Designing an antibody Fv against a carbon storage regulator

How does an antibody hold a surface where greasy side chains lie among charged ones? Covering the first is favorable, but burying the second costs energy unless a partner replaces the water they lose. This site on the carbon storage regulator from Alphaproteobacteria presents both, spread over strands and loops.

Target sequence: MALILGVKIGDVVDVAERWVAVLSIDTRESATLIGSGGQKITVSSDQMTQVAPDVWIGLGPDAATSRLRLVFDAPRHIPITRRHD

Starting Fv: VH: EVQLLESGGGVVQPGGSLRLSCAASGFTFSKYEMNWVRQAPGRGLEWVSAISDDGDYTYYADSVKGRFTISRDNSKNTLYLQMNSLRAEDTAVYYCAKERKLFPGVDADDLHPYWGQGTLVTVSS VL: DIVMTQSPLSLPVTPGEPASISCRSSQSLDDPDDDLNPDWYLQKPGQSPQLLIYLVSYRESGVPDRFSGSGSGTDFTLKISRVEAEDVGVYYCMQMSYDGTTFGQGTRLEIK

Predicted structure:
Amino acid sequence: MALILGVKIGDVVDVAERWVAVLSIDTRESATLIGSGGQKITVSSDQMTQVAPDVWIGLGPDAATSRLRLVFDAPRHIPITRRHD
Amino acid sequence: EVQLLESGGGVVQPGGSLRLSCAASGFTFSKYEMNWVRQAPGRGLEWVSAISDDGDYTYYADSVKGRFTISRDNSKNTLYLQMNSLRAEDTAVYYCAKERKLFPGVDADDLHPYWGQGTLVTVSS
Amino acid sequence: DIVMTQSPLSLPVTPGEPASISCRSSQSLDDPDDDLNPDWYLQKPGQSPQLLIYLVSYRESGVPDRFSGSGSGTDFTLKISRVEAEDVGVYYCMQMSYDGTTFGQGTRLEIK
Repeated sequence: MALILGVKIGDVVDVAERWVAVLSIDTRESATLIGSGGQKITVSSDQMTQVAPDVWIGLGPDAATSRLRLVFDAPRHIPITRRHD
Repeated sequence: EVQLLESGGGVVQPGGSLRLSCAASGFTFSKYEMNWVRQAPGRGLEWVSAISDDGDYTYYADSVKGRFTISRDNSKNTLYLQMNSLRAEDTAVYYCAKERKLFPGVDADDLHPYWGQGTLVTVSS
Repeated sequence: DIVMTQSPLSLPVTPGEPASISCRSSQSLDDPDDDLNPDWYLQKPGQSPQLLIYLVSYRESGVPDRFSGSGSGTDFTLKISRVEAEDVGVYYCMQMSYDGTTFGQGTRLEIK
């Protein structure tokens, strides 16, 4: 299953018992996240990065300067939700 | 070449039961979520059910919950739909569908979605 | 379940002219920042549905570039820049979520 979430810098996405946070938008085709283990994760529009078992993340098709779209490729049963503050 | 072949359709009375099968080939069946989708004559598409790659998670449309059971046998590359307490509104062509993946964590496999040709279920008194 | 509403339901088009099909979802009201990621399918007469567009705007392999998808939030659009006779059939938008999968009602495209 693929999922697109609209996020901005500072937003947190929960991935089952883990999370990733949007740290920066680096280029139109690249952004940096920080994972719940403290690791920096580079996401890009041309390849996907693994962030958890069976969970892959990339940049979506309309990465705008003020709004980032994250594409998740994961099994349907793994909950992926943007955290609300 | 990916192939999905549905079978087990037929005519059944209301309240009856029927078991559909879908034989899969041309991809690593055990790595993909599978779906059943139906289409009543002259009507649109309606998703019915999904099952995870290992069979541990199942999902149902509200219209079929408690009456239909999806299952799979990965050793036989076969998807099943057990349909109980059938109603006239269950009359449809039933499609078996392979879920897509975006990422090549699936080695050398066909990542695209595919739909079978369908099998007709008619529920009439 | 998320309701996907297509418009128009019937779309007669002169060959060579553009066509546009709208798909709107019921679910953005709870979180305006969450986007659905609909796919678009074409069911040609007598055939199984075939994927055209996935994740809003990506074209499936072998789909001509006259097909394009766009949208965000709850509003999504499939466009055909120049309709050809082979484009006849019923177009469906589809969404997948944790709650299940739902299709739009379909848009029947016909040559007039």

All structures and binding effects here come from computation, not from measurement. Binder positions carry H: for the heavy chain or L: for the light chain, and target residues have no prefix. Numbering is sequential along each chain. Each candidate is made from, and compared with, the best design so far, called the reference.

Problem 1. In CDR-L3, L:Y98 rests against P79 and I80 and hydrogen-bonds to the I80 backbone. What does Y to H at position L:98 do?

Solution. Predicted affinity is higher, and this candidate becomes the reference. The histidine contacts M1 and bonds to the R76 backbone, suggesting that a smaller polar ring fits well beside the target's N-terminus.

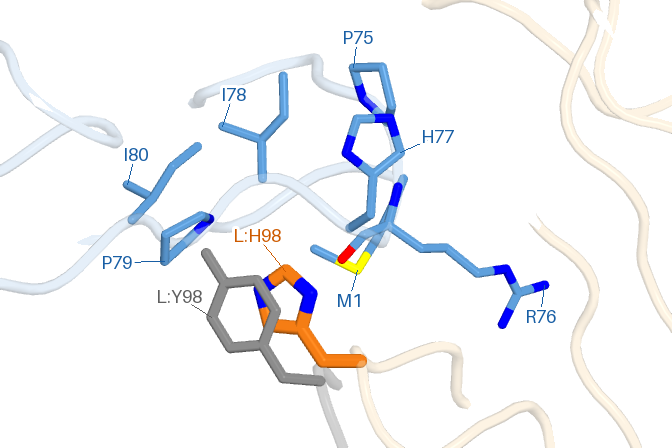
Y to H at position L:98 near M1, R76, P79 and I80, with the old side chain gray, the new one orange and target residues blue. Each close-up shows one of several predicted models, with close polar atoms joined by dashes; the discussion ignores those that don't recur across predictions.

Problem 2. Also in CDR-L3, L:M96 touches M1 and L:T101 hydrogen-bonds to R76. What follows from M to Q at position L:96 with T to N at position L:101?

Solution. The pair gives higher predicted affinity and is carried forward. L:Q96 reaches both M1 and R76, L:N101 keeps the hydrogen bond, and H:E99 gains one to the M1 backbone. This polar network may outweigh a few contacts lost at R76 and R67, though neither mutation can be credited alone.

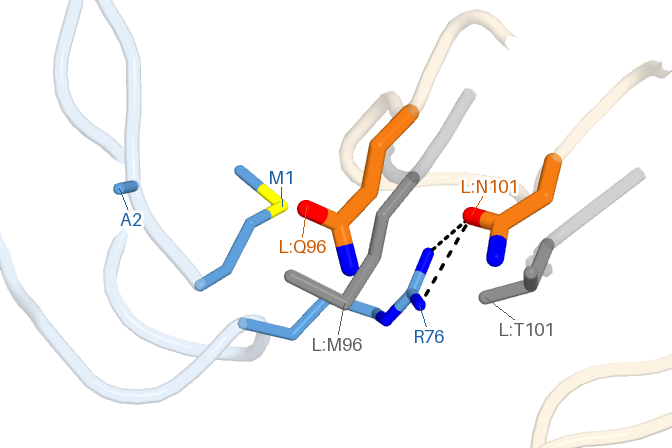
M to Q at position L:96 and T to N at position L:101, with M1, A2 and R76.

Problem 3. H:Y59 contacts R76 and H77, H:F103 contacts M48, W56 and D73, and L:D34 and L:D35 form salt bridges with R82 and R69 respectively. What about Y to Q at position H:59, F to Y at position H:103, D to W at position L:34 and D to S at position L:35?

Solution. Predicted affinity is far lower, so the reference stands. No reliable pose emerges. Removing two salt bridges and an aromatic contact is a plausible cause, but the effects cannot be separated.

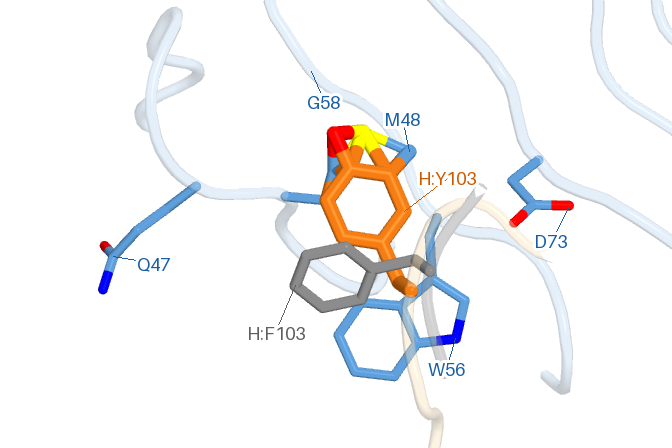
F to Y at position H:103, near M48, W56 and D73.

Problem 4. H:Y57 in CDR-H2 lies against H77, and L:P32 in CDR-L1 grazes R67. How do Y to Q at position H:57 and P to Q at position L:32 fare?

Solution. The candidate has lower predicted affinity and is dropped. H:Q57 still meets H77 and L:Q32 brushes H84, but L:D31 loses its salt bridge to R82 and hydrogen bond to H84. The rigid proline may help position its neighbor.

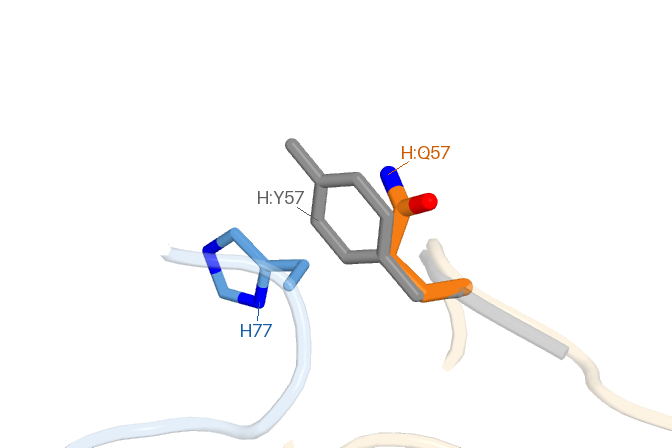
Y to Q at position H:57, beside H77.

Problem 5. H:E99 in CDR-H3 bonds to the M1 backbone, while L:D31 engages R82 and H84. What happens with E to S at position H:99 and D to N at position L:31?

Solution. Predicted affinity hardly moves, and the reference stays. H:S99 makes no lasting contact, and L:N31 keeps only the H84 hydrogen bond. L:D33 picks up a salt bridge to R82, which may compensate.

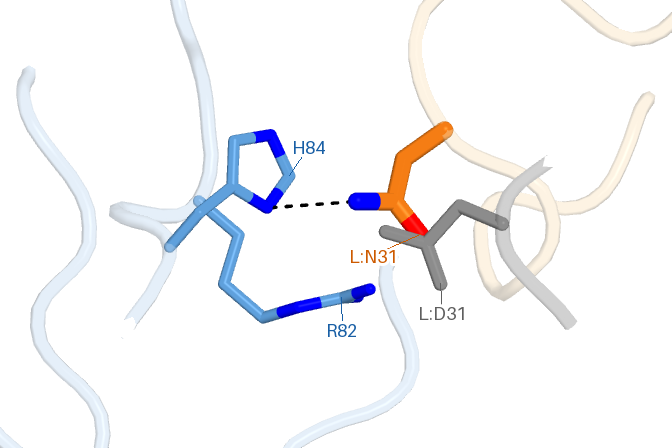
D to N at position L:31 near R82 and H84, with the old binder laid onto the new pose.

Problem 6. H:A50 skims R76 and L:P32 skims R67, while L:D33 and L:D34 pair with R67 and R82 respectively. What comes of A to Y at position H:50, P to D at position L:32, D to N at position L:33 and D to Q at position L:34?

Solution. Much lower predicted affinity rules this set out. H:Y50 presses on R76, L:D32 grazes T81, L:N33 disengages, and L:Q34 meets target L3 and the I80 backbone. Salt bridges to R67, R76 and R82 disappear, probably costing more than the new contacts return.

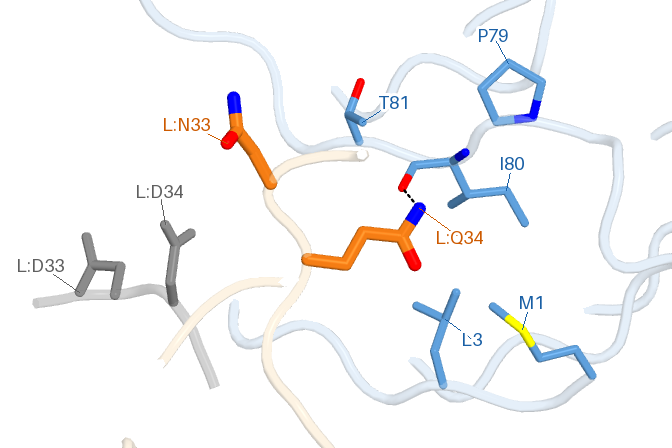
D to Q at position L:34 and D to N at position L:33 near target L3, I80 and T81, with the old binder overlaid on the new pose.

Problem 7. H:Y59 in CDR-H2 leans on R76 and bonds to the H77 backbone, and L:D31 holds R82 and H84. What do Y to T at position H:59 and D to Q at position L:31 do?

Solution. Predicted affinity is lower, and neither is kept. The short threonine scarcely reaches R76, L:Q31 has no stable partner, and H:E99 releases M1. Unlike in candidate 5, no new salt bridge replaces the lost one, which may contribute.

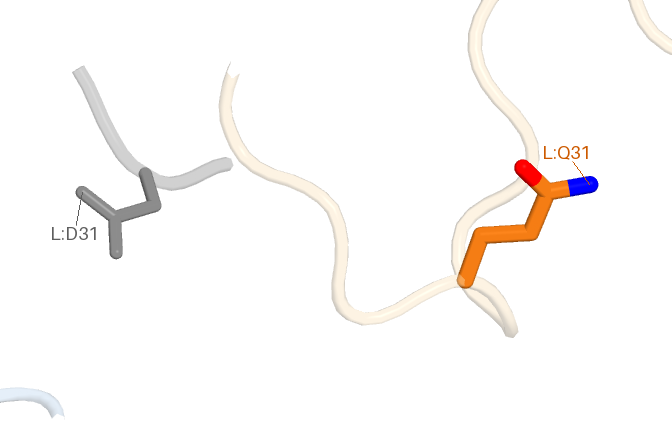
D to Q at position L:31, with the old binder laid onto the new pose and no target residue close enough to draw.

Problem 8. In CDR-H3, H:K101 brushes D73, while H:L102 contacts A2 and D73 and bonds to D73 through its backbone. What about K to Q at position H:101 with L to A at position H:102?

Solution. The reference stays, as predicted affinity comes out lower. Both new residues touch D73 and the backbone bond survives, but alanine misses A2. L:N37 gains a bond to A2 as H:E99 loses its bond to M1. The missing leucine bulk is a likely cost.

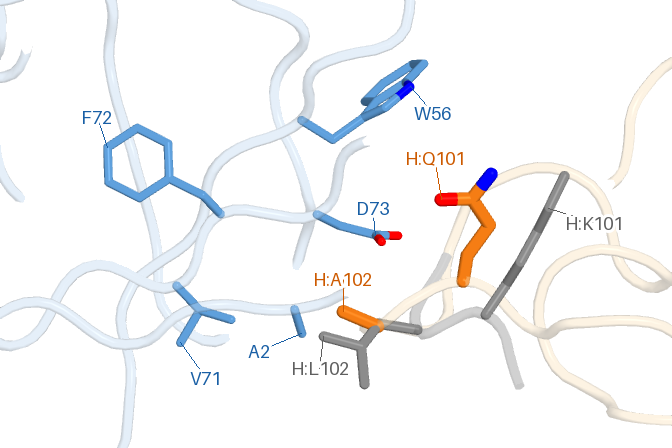
L to A at position H:102 and K to Q at position H:101, near A2, V71 and D73.

Problem 9. L:P32 makes only glancing contact with R67. What does P to D at position L:32 do alone?

Solution. It lowers predicted affinity and is discarded. L:D32 touches R82 and bonds to it through its own backbone, but L:D31 loses its bonds to R82 and H84. This echoes candidate 4 and suggests that proline shapes the loop.

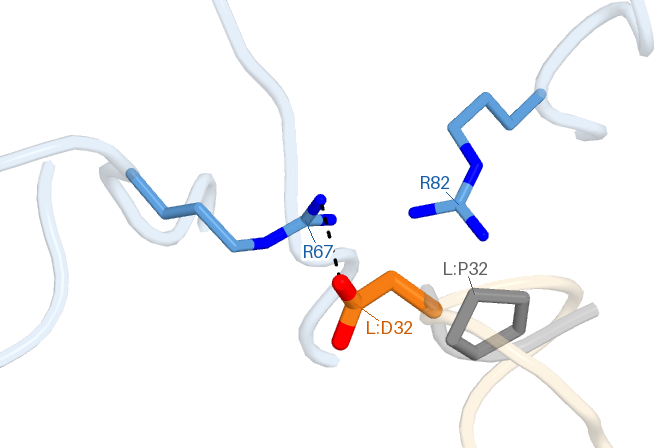
P to D at position L:32, with R67 and R82.

Problem 10. H:F103 in CDR-H3 covers M48 and W56, and its backbone bonds to D73. How does F to R at position H:103 fare?

Solution. Predicted affinity is higher, making this the reference. Arginine lies against W56 and forms a salt bridge with D73, while L:N37 gains a bond to A2. A long side chain with a charged tip can serve both ring and acid, apparently outweighing contacts lost at M48, M1, I4 and H84.

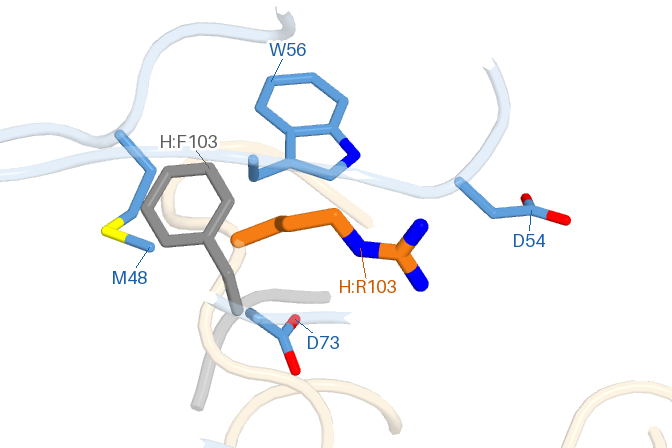
F to R at position H:103, among M48, D54, W56 and D73.

Problem 11. H:R103 now engages W56 and D73, and L:S57 in CDR-L2 grazes P61. What follows from R to V at position H:103 with S to P at position L:57?

Solution. Predicted affinity is about the same, so the reference holds. Valine contacts M48 and W56 and makes the backbone bond to D73, while proline still only grazes P61. Contacts to M1 and I4 return. Nonpolar packing may be an alternative to the salt bridge.

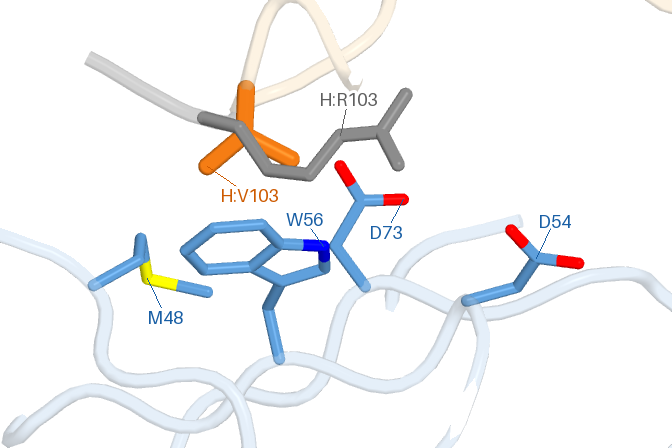
R to V at position H:103, among M48, D54, W56 and D73.

Problem 12. The L:D33 backbone bonds to R67, and L:D34 pairs with R82. What happens with D to I at position L:33 and D to W at position L:34?

Solution. Predicted affinity is far lower, and both are dropped. The pose shifts, with isoleucine on T81 and tryptophan on target M1 and L3. Salt bridges from L:31, L:34 and L:35 all vanish, suggesting that greasy bulk cannot replace this loop's charge pairing.

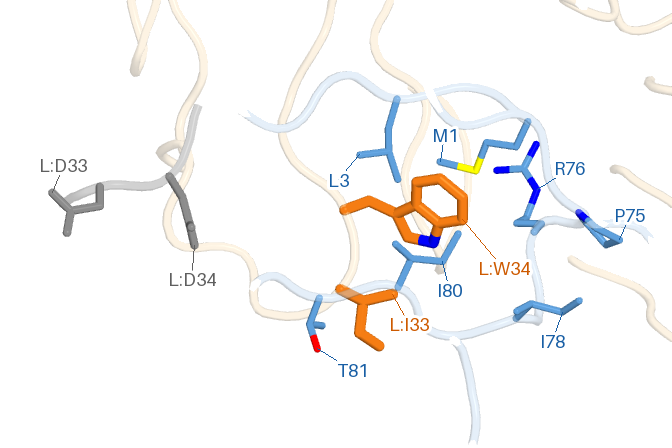
D to W at position L:34 and D to I at position L:33 near target M1, L3 and T81, with the old binder overlaid on the new pose.

Problem 13. L:D33 contacts R67 through its own backbone. What about D to T at position L:33?

Solution. Little changes in predicted affinity, and the reference remains. Threonine hydrogen-bonds to R82, so a small polar residue seems sufficient here while the neighboring acids are present.

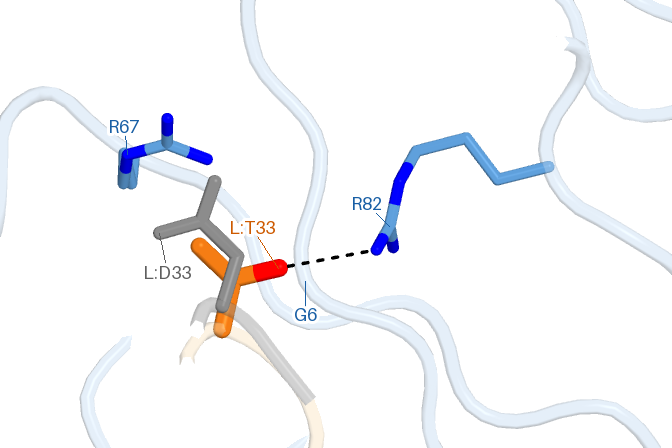
D to T at position L:33, with G6, R67 and R82.

Problem 14. H:K101 just reaches D73, and the backbone of L:S97 in CDR-L3 bonds to R76. What do K to V at position H:101 and S to T at position L:97 do?

Solution. Together they give higher predicted affinity and join the reference. Their own contacts are unchanged and do not explain the gain. Elsewhere H:R103 settles against D73 and L:D31 regains its H84 bond, so the branched side chains may steady their loops.

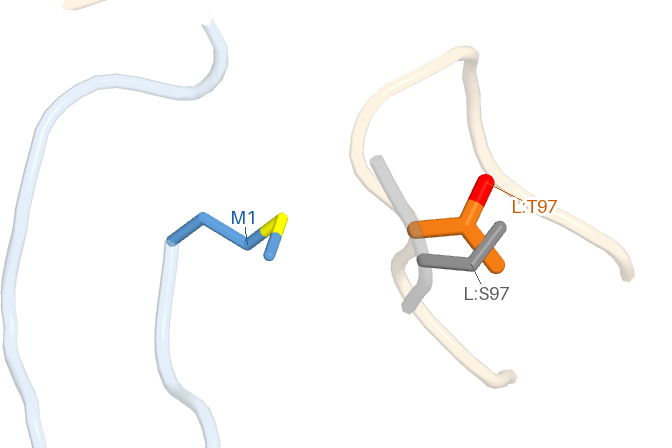
S to T at position L:97, near M1.

Problem 15. Neither L:L29 in CDR-L1 nor L:V56 in CDR-L2 consistently touches the target. How do L to H at position L:29 and V to I at position L:56 fare?

Solution. Predicted affinity stays level, and the reference is unchanged. Histidine finds no partner, the longer isoleucine reaches I4, and the backbone of framework residue L:G71 bonds to R69. Added contacts need not bring a net gain.

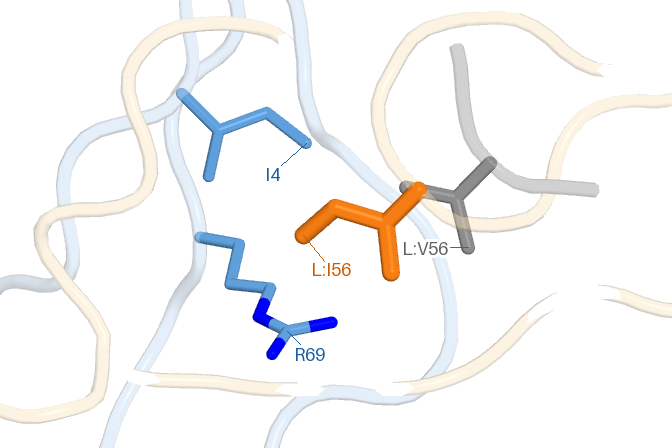
V to I at position L:56, with I4 and R69.

Problem 16. H:R103 engages W56 and D73, while L:L36 and L:P38 in CDR-L1, like L:V56, lack lasting contacts. What comes of R to M at position H:103, L to F at position L:36, P to V at position L:38 and V to I at position L:56?

Solution. Predicted affinity is higher, and all four are carried forward. Methionine covers M48 and W56, keeping the backbone bond to D73. L:F36 and L:I56 rest on I4, and L:F36 also pairs with it backbone to backbone. L:V38 stays off the target. L:D33 takes over R82 from L:D31, suggesting that CDR-L1 rearranges, though no single mutation can claim the gain.

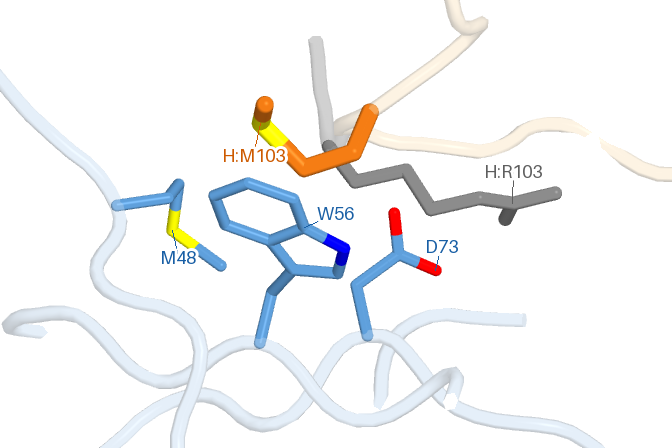
R to M at position H:103, with M48, W56 and D73.

Problem 17. L:D35 now nestles against target L3, I4, L5 and I80. What does D to E at position L:35 do?

Solution. Predicted affinity is essentially unchanged, and aspartate stays. Glutamate keeps those contacts and adds F72, so there seems to be room for the extra carbon but little reward.

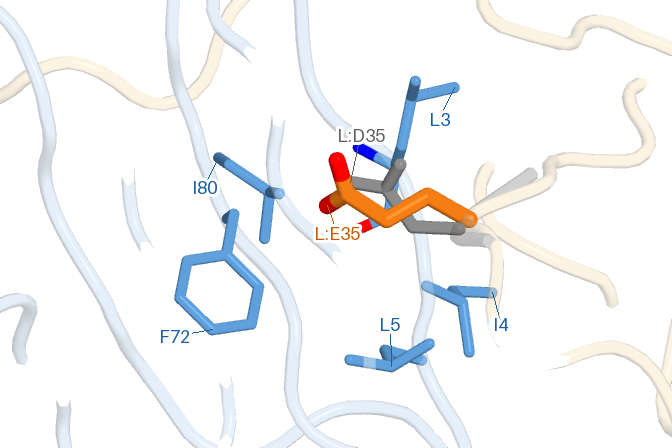
D to E at position L:35, among target L3, I4, L5, F72 and I80.

The best design overall is candidate 16, with a confidently modelled interface and far higher predicted affinity than the start.

Final Fv: VH: EVQLLESGGGVVQPGGSLRLSCAASGFTFSKYEMNWVRQAPGRGLEWVSAISDDGDYTYYADSVKGRFTISRDNSKNTLYLQMNSLRAEDTAVYYCAKERVLMPGVDADDLHPYWGQGTLVTVSS VL: DIVMTQSPLSLPVTPGEPASISCRSSQSLDDPDDDFNVDWYLQKPGQSPQLLIYLISYRESGVPDRFSGSGSGTDFTLKISRVEAEDVGVYYCMQQTHDGNTFGQGTRLEIK

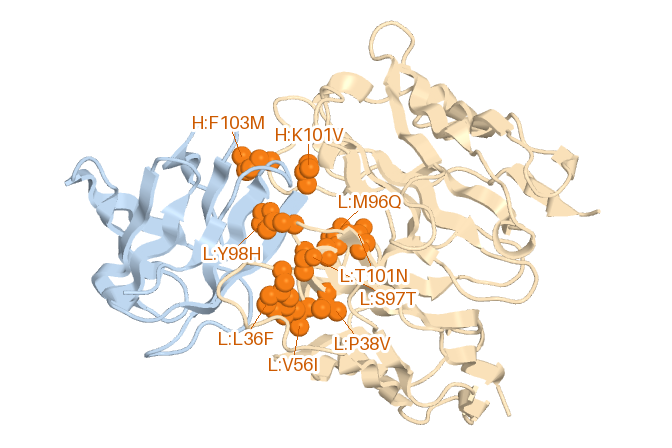
The final complex, with the target pale blue, the binder pale orange and side chains that differ from the start as orange spheres.

What does this target want? The predictions favor nonpolar cover for its nonpolar patches: L:F36, L:L55 and L:I56 around I4, and a leucine at H:102 against A2, M48 and V71. At H:103 they favor a side chain that reaches W56 and either covers M48, as methionine does, or pairs with D73, as arginine does. Backbone hydrogen bonds to I4 and D73 accompany this packing.

Around M1, R76 and H77, they favor polar partners at L:Q96, L:H98 and L:N101, alongside the acid H:E33 and the tyrosines H:Y57 and H:Y59. Near R82 they favor an acidic CDR-L1 with proline at L:32, although the aspartate that supplies the salt bridge can vary.

The predictions argue against replacing that proline or removing several of the loop's acids at once. All three large losses include a mutation of L:D34 and a neighboring aspartate. Shrinking H:Y57, H:Y59 or H:L102 also looks unfavorable, though each is tested only alongside other mutations.